The starting design was a 92-residue helical minibinder directed at a cytochrome c domain-containing protein.

Target sequence: MLLPLAHGKTELIEVVRITDPVRHLGSEDLAGDTAAIWEGDQAQQVLSLIADLPGSELYRCFLPGWGIRAHSSTDQLFEIAFCFRCHGARIWGPGLPVEQRGQTFDAESPAAVELLHLFRSCLPD

Starting binder sequence: SEEEEREIEFYKEELEYLIELANDTRRFKRRKGRDVREIDELINEVREELKNAKTLEEFKRARKSLAEEFYKMVLKFSDDERRELLDMMASR

In silico complex, binder last:
Amino acid sequence: MLLPLAHGKTELIEVVRITDPVRHLGSEDLAGDTAAIWEGDQAQQVLSLIADLPGSELYRCFLPGWGIRAHSSTDQLFEIAFCFRCHGARIWGPGLPVEQRGQTFDAESPAAVELLHLFRSCLPD
Amino acid sequence: SEEEEREIEFYKEELEYLIELANDTRRFKRRKGRDVREIDELINEVREELKNAKTLEEFKRARKSLAEEFYKMVLKFSDDERRELLDMMASR
């Protein structure tokens, strides 16, 4: 999956649980509840995992359940919403090329299975 | 420009996807015995924008405004009905 160039400045990842997926059809931002904060090596591991997500056959479904907000020490850099049901993702951030804004990923790939496990680990019992 | 044309195509595809979801919602409403006039009006509005919009700004406004209208209709369902509708949308 293509990440914004600014991803290299990421120091902190805010994990977002999405309970209202349809809100994101025409939105310009990620909405949801912060479920966790990932920092340092964990943040970099997750970005590497996202970058390793392979593409999928095109069908443009987007009903996201999870997302992230990436931050530097001073700024919010970008946001991603993931639809694991639909094999789709959206990225919001300043100056993104159109190719990055809507992407597909194979939600059954090992990288996606691991990412979803990490997201689900943020849920309370 | 070529970049602008790619952006227009992106928003056109988003509007076409909105029609797909609106049709799913229409079928859901019919199955529940609900009135479909409001969703039919939305579908017609999206089709008119796809036909008549010309500039990138027109497509961007259409996507934003019509997706918001659709979202407001989805909010009128109960929590259980919304979950059922979302499952139907995702199963395609």

All structures and effects on binding described here came from structure prediction, and are presumably fair estimates rather than measurements.

The binder engaged the target through three helices. On helix 1, E7 and E14 formed salt bridges with target R101 and R90, respectively, while F10, Y17 and L21 lay against largely nonpolar residues. Helix 3 covered target V22 and L25 with A67, F70 and V74, flanked by polar links from R63 to target E28 and from Y71 to target D20. Helix 4 met target P21, L63 and R85. Throughout, residues belong to the binder unless marked as the target's, and the baseline is the best design up to that point.

## Candidate 1: Y17F

Y17F, in helix 1, improved predicted binding and was carried forward. The tyrosine had contacted target L25, C61 and F62 and hydrogen-bonded to the F62 backbone. Phenylalanine gave up that bond and lay along target R60, C61 and F62. Meanwhile, L21 gained contact with target C61, and L86 lost contact with target P21. Removing the hydroxyl may have let the ring settle better against this loop.

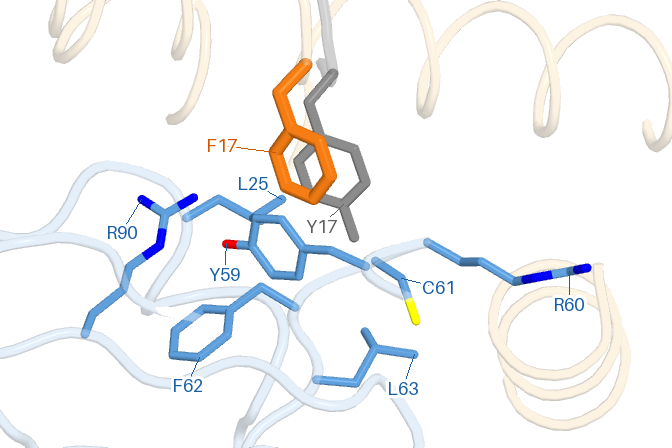
Y17F, with the old side chain in gray, the new one in orange and target residues, including L25, R60, C61 and F62, in blue. Here and below, any dashes link polar atoms that lie close in one sampled model; some don't hold up in repeat predictions, and the text doesn't count them.

## Candidate 2: F17W

F17W came out far behind in the prediction. The variant could not be placed reliably on the target, so its contacts were unknown. The larger indole plausibly did not fit where phenylalanine had met target R60, C61 and F62.

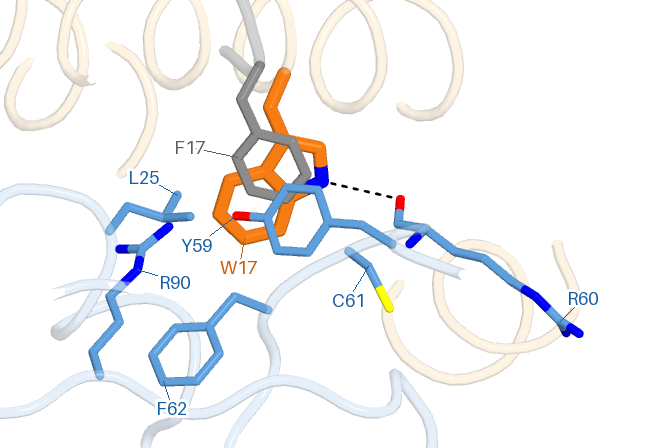
F17W with target L25, Y59, R60, C61 and F62.

## Candidate 3: L86Y

With L86Y in helix 4, the design was predicted to bind more tightly and became the baseline. Leucine had reached only target L63, whereas tyrosine also met target P21 and V22. The longer aromatic side chain apparently bridged two neighboring nonpolar patches.

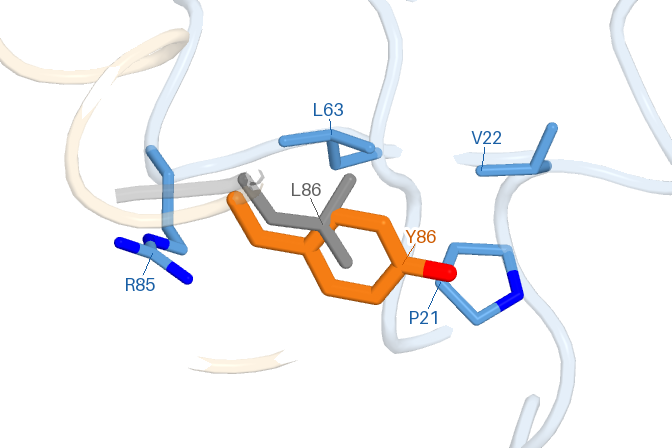
L86Y with target P21, V22, L63 and R85.

## Candidate 4: R63F

R63F, in helix 3, was computed to be strongly unfavorable. Arginine had rested on target G26 and paired with target E28, although it lay near the like-charged target R90. Phenylalanine contacted target L25 and G26, which seemingly did not make up for the lost salt bridge.

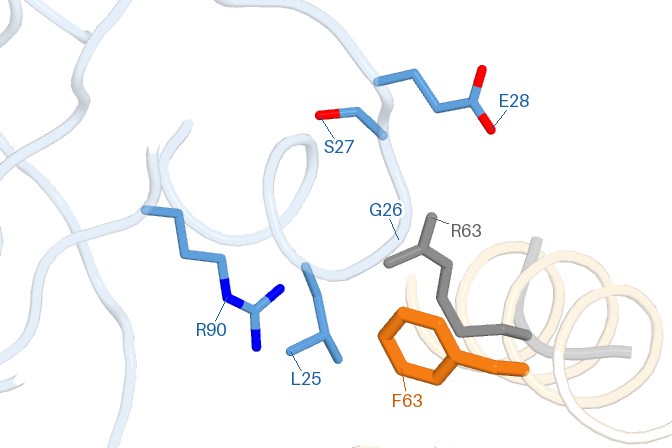
R63F with target L25, G26, E28 and R90.

## Candidate 5: Y71F

Predicted binding was reduced by Y71F in helix 3. The ring still lay against target D20, V22 and R23, but without its hydroxyl it could not hydrogen-bond to that aspartate. The salt bridge from R63 to target E28 also disappeared, so either loss could have contributed.

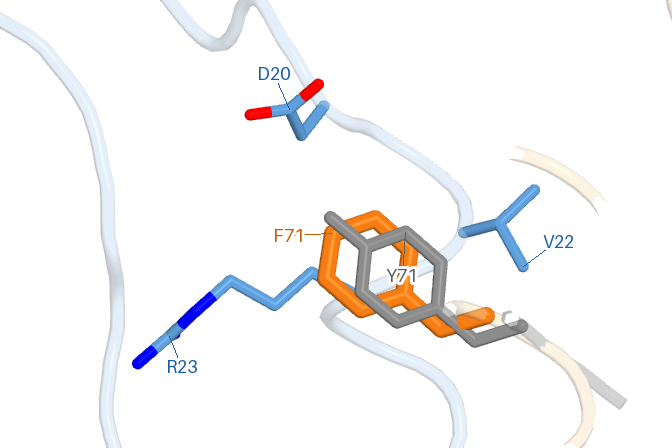
Y71F with target D20, V22 and R23.

## Candidate 6: F10Y and L75M

F10Y in helix 1 and L75M in helix 3 together came out ahead in the prediction, and both were kept. Tyrosine contacted target V98 and R101, as phenylalanine had. Methionine grazed target D20, where leucine had made no persistent contact. These small differences did not explain the gain, and neither mutation could be credited alone.

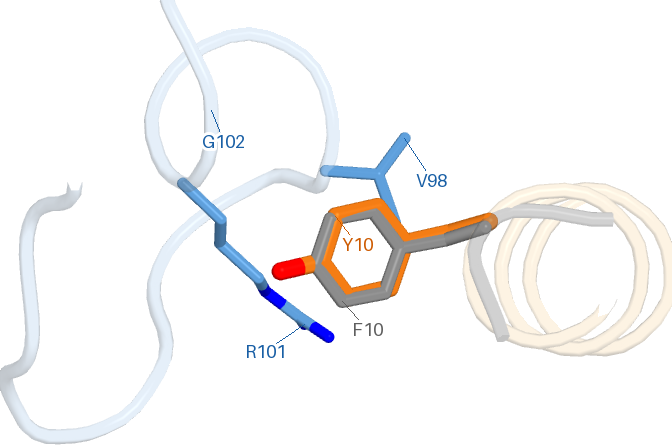
F10Y with target V98, R101 and G102.

## Candidate 7: R63V

The R63V variant was predicted to bind more weakly. The short, uncharged valine only brushed target G26 and could not pair with target E28. A new contact between F17 and target L25 was apparently insufficient compensation.

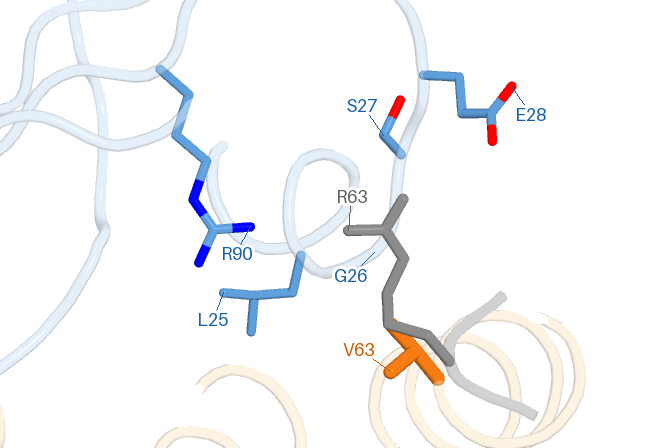
R63V with target L25, G26, E28 and R90.

## Candidate 8: R47K and E49A

R47K and E49A left predicted binding essentially unchanged and were not adopted. Both lay in helix 2, with no lasting target contact before or after mutation. A backbone hydrogen bond appeared between A90 and target R60, without evident benefit.

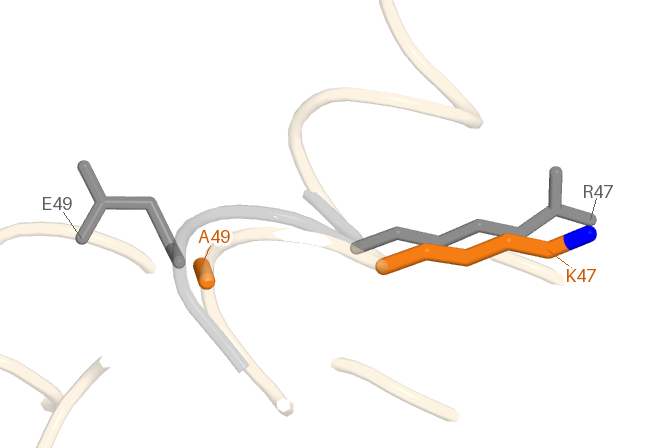
R47K and E49A, with no target residue near enough to be drawn.

## Candidate 9: A67G

A67G, in helix 3, came out behind in the prediction. The alanine methyl group had rested on target L25, whereas glycine only skimmed target G26. Although F17 picked up contact with target L25, the missing methyl and glycine's low helix propensity were both plausible costs.

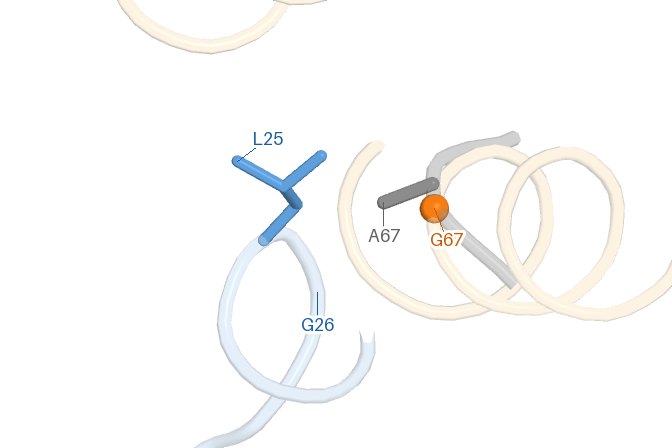
A67G with target L25 and G26.

## Candidate 10: K64R and A67G

Combining K64R with A67G in helix 3 was computed to be unfavorable. Position 64 stayed peripheral, adding a faint contact with target E28 to its faint one with target G26. Glycine again lost target L25. Contacts from F17 and R92 to target R60, and from A90 to target R85, also disappeared. Arginine therefore did not rescue A67G.

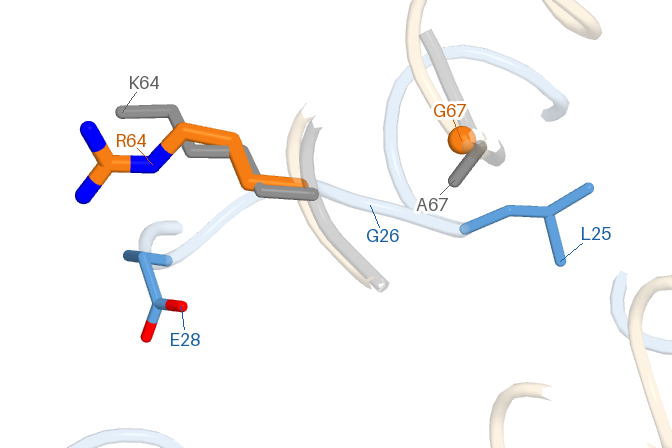
A67G and K64R with target L25, G26 and E28.

## Candidate 11: Y71F

Y71F, now on the baseline carrying Y10 and M75, again reduced predicted binding. Phenylalanine kept target V22 and R23 but lost both the hydrogen bond and the packing with target D20, while F17 gained target L25. The R63 salt bridge survived this time, suggesting that the hydroxyl itself mattered here, in contrast to the dispensable one at position 17.

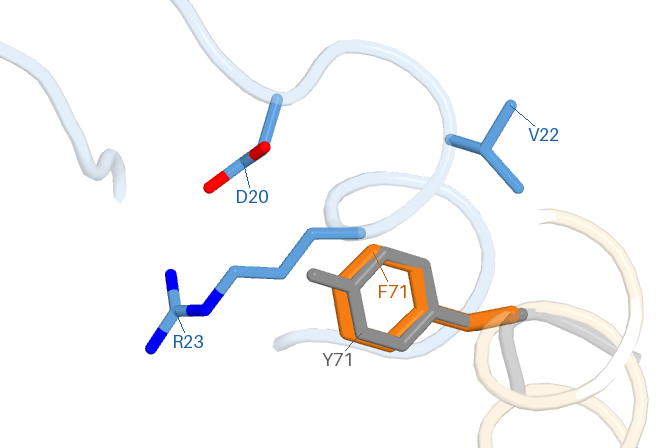
Y71F beside target D20, V22 and R23.

## Candidate 12: A90F

With A90F in helix 4, the design was predicted to bind more weakly. Alanine had touched only target R85, while phenylalanine also reached target C61, L63 and C86. The broader contact did not account for the decline, though the ring may have crowded the site.

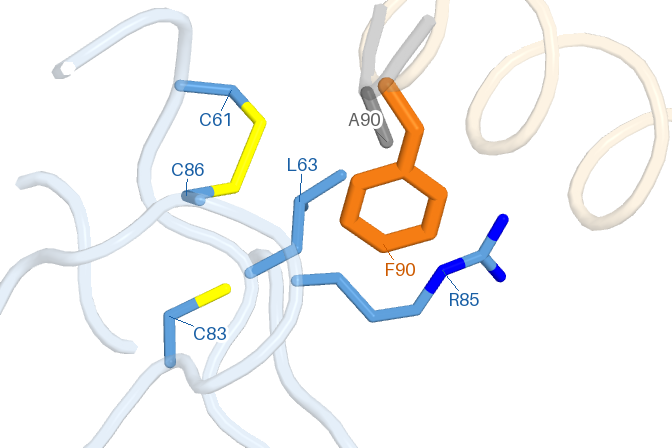
A90F with target C61, L63, R85 and C86.

## Candidate 13: R63F and M88F

R63F with M88F came out about level in the prediction, and the baseline stood. F63 kept contact with target G26 but lost the salt bridge, and position 88 in helix 4 made no consistent target contact in either form. K64, however, now paired with target E28. That replacement might explain the contrast with candidate 4, although the baseline had also changed and M88F was not tested alone.

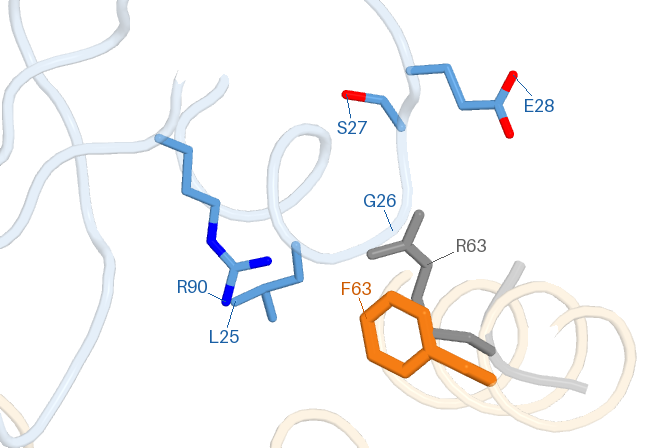
R63F beside target G26, S27 and E28.

## Candidate 14: R63W

R63W was computed to be roughly neutral and was not retained. Tryptophan lay against target G26 and E28, while K60 and K64 formed salt bridges to that glutamate in place of arginine's. This suggested that target E28 benefited from a partner, which need not come from position 63.

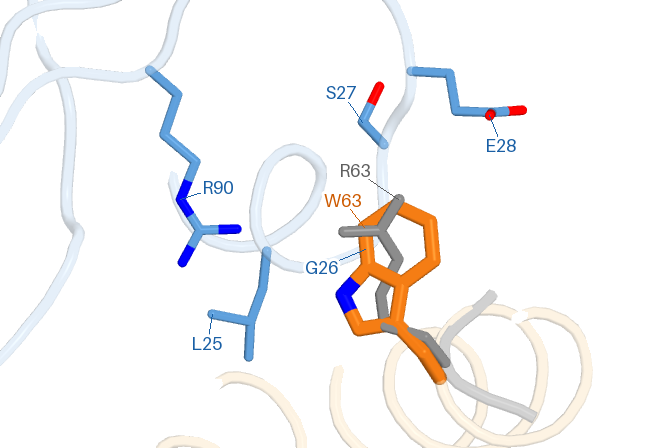
R63W with target G26, S27, E28 and R90.

## Candidate 15: A67S

Predicted binding was about the same with A67S, so alanine stayed. Serine made only light contact with target L25 and G26, looser than alanine's fit against that leucine. Unlike glycine, it retained a beta carbon, which may have been enough.

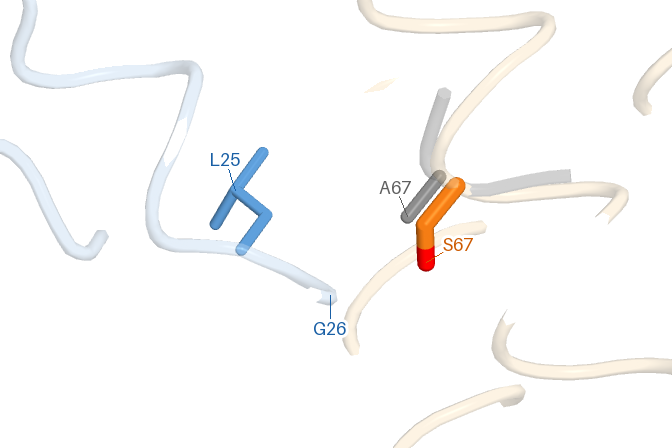
A67S with target L25 and G26.

## Candidate 16: E20D and K64R

E20D in helix 1 and K64R made no appreciable difference to predicted binding and were dropped. Both conserved charge. Binder position 20 remained off the interface and position 64 still only grazed target G26, while F17 gained contact with target L25. The result was consistent with glycine having been the liability in candidate 10.

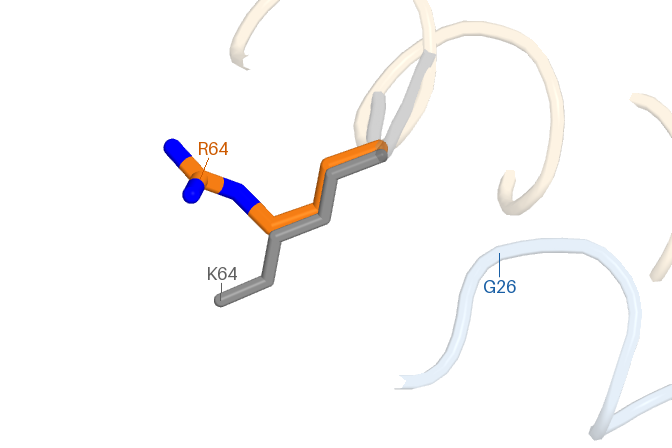
K64R with target G26.

## Candidate 17: Y86N

Y86N reduced predicted binding. The small, polar asparagine kept target L63 but lost target P21 and V22, the same contacts that L86Y had added. This supported the inference that spanning both patches was useful.

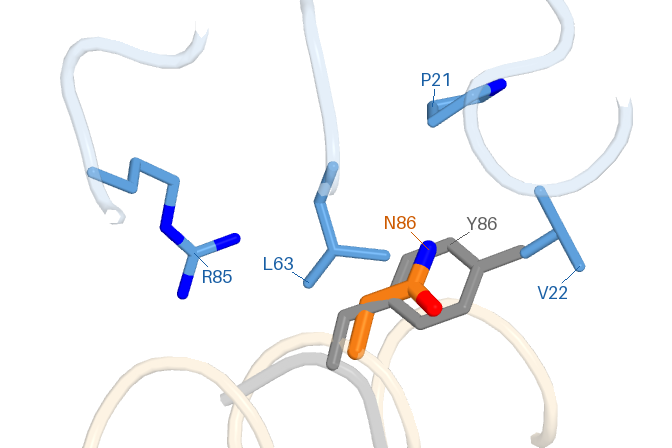
Y86N with target P21, V22, L63 and R85.

## Candidate 18: R63F and A67G

Together, R63F and A67G came out about even with the baseline in the prediction and were not kept, although each alone had been unfavorable. F63 lacked the salt bridge but spread across target L25, G26, S27 and E28, while G67 lost target L25 and scarcely met target G26. Y11 gained a hydrogen bond to target E28, F17 gained target L25, and R92 lost its backbone hydrogen bond to target R60. Glycine may have made room for the ring, with Y11 supplying a polar partner for the glutamate.

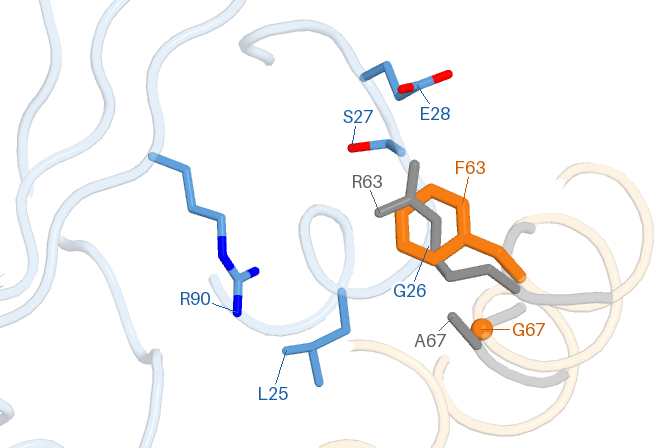
R63F and A67G with target L25, G26, S27 and E28.

## Candidate 19: E7W

E7W, in helix 1, sharply reduced predicted binding. Glutamate had contacted target V98 and formed a salt bridge with target R101. No dependable binding arrangement emerged for the variant, so loss of charge and added bulk both remained possible causes.

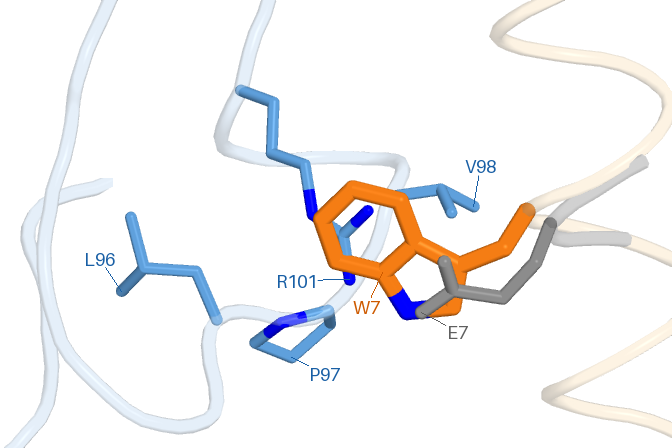
E7W laid onto the baseline's pose, with target L96, P97, V98 and R101.

## The resulting design

The best design was candidate 6, carrying F10Y, Y17F, L75M and L86Y. It came out far ahead of the starting design in the prediction, with a confidently modelled interface.

Final binder sequence: SEEEEREIEYYKEELEFLIELANDTRRFKRRKGRDVREIDELINEVREELKNAKTLEEFKRARKSLAEEFYKMVMKFSDDERRELYDMMASR

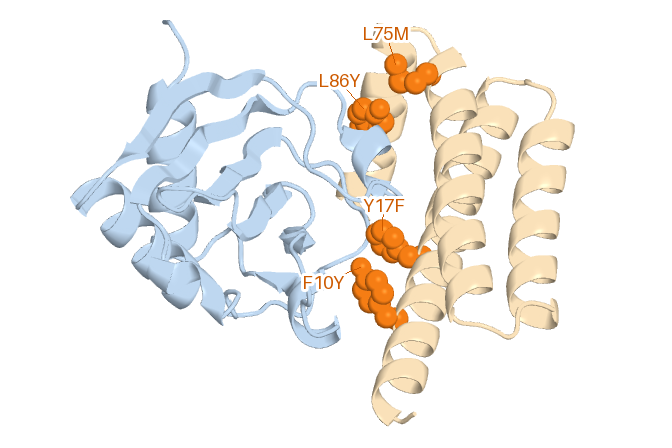
The final complex, with the target in pale blue, the binder in pale orange and side chains that differ from the start as orange spheres.

The predictions favored a nonpolar center with well-fitted aromatic residues: phenylalanine at 17 against the target's Y59–F62 loop, and tyrosine at 86 across target P21, V22 and L63. Alanine suited position 67 beside target L25, where serine was tolerated, and position 90 beside target R85. L21, F70, V74 and M89 completed this surface but were never varied. Y10, against target V98 and R101, was tested only together with M75.

Around that center, the predictions favored partners for the target's charges: glutamate at 7 for target R101, the tyrosine hydroxyl at 71 for target D20, and arginine at 63, or a polar substitute from another position, for target E28. E14 and D87, also never varied, paired with target R90 and R85. The changes to avoid, as computed, were tryptophan at 7 or 17, phenylalanine at 71 or 90, asparagine at 86, uncompensated glycine at 67, and replacements of R63 that left target E28 without a partner.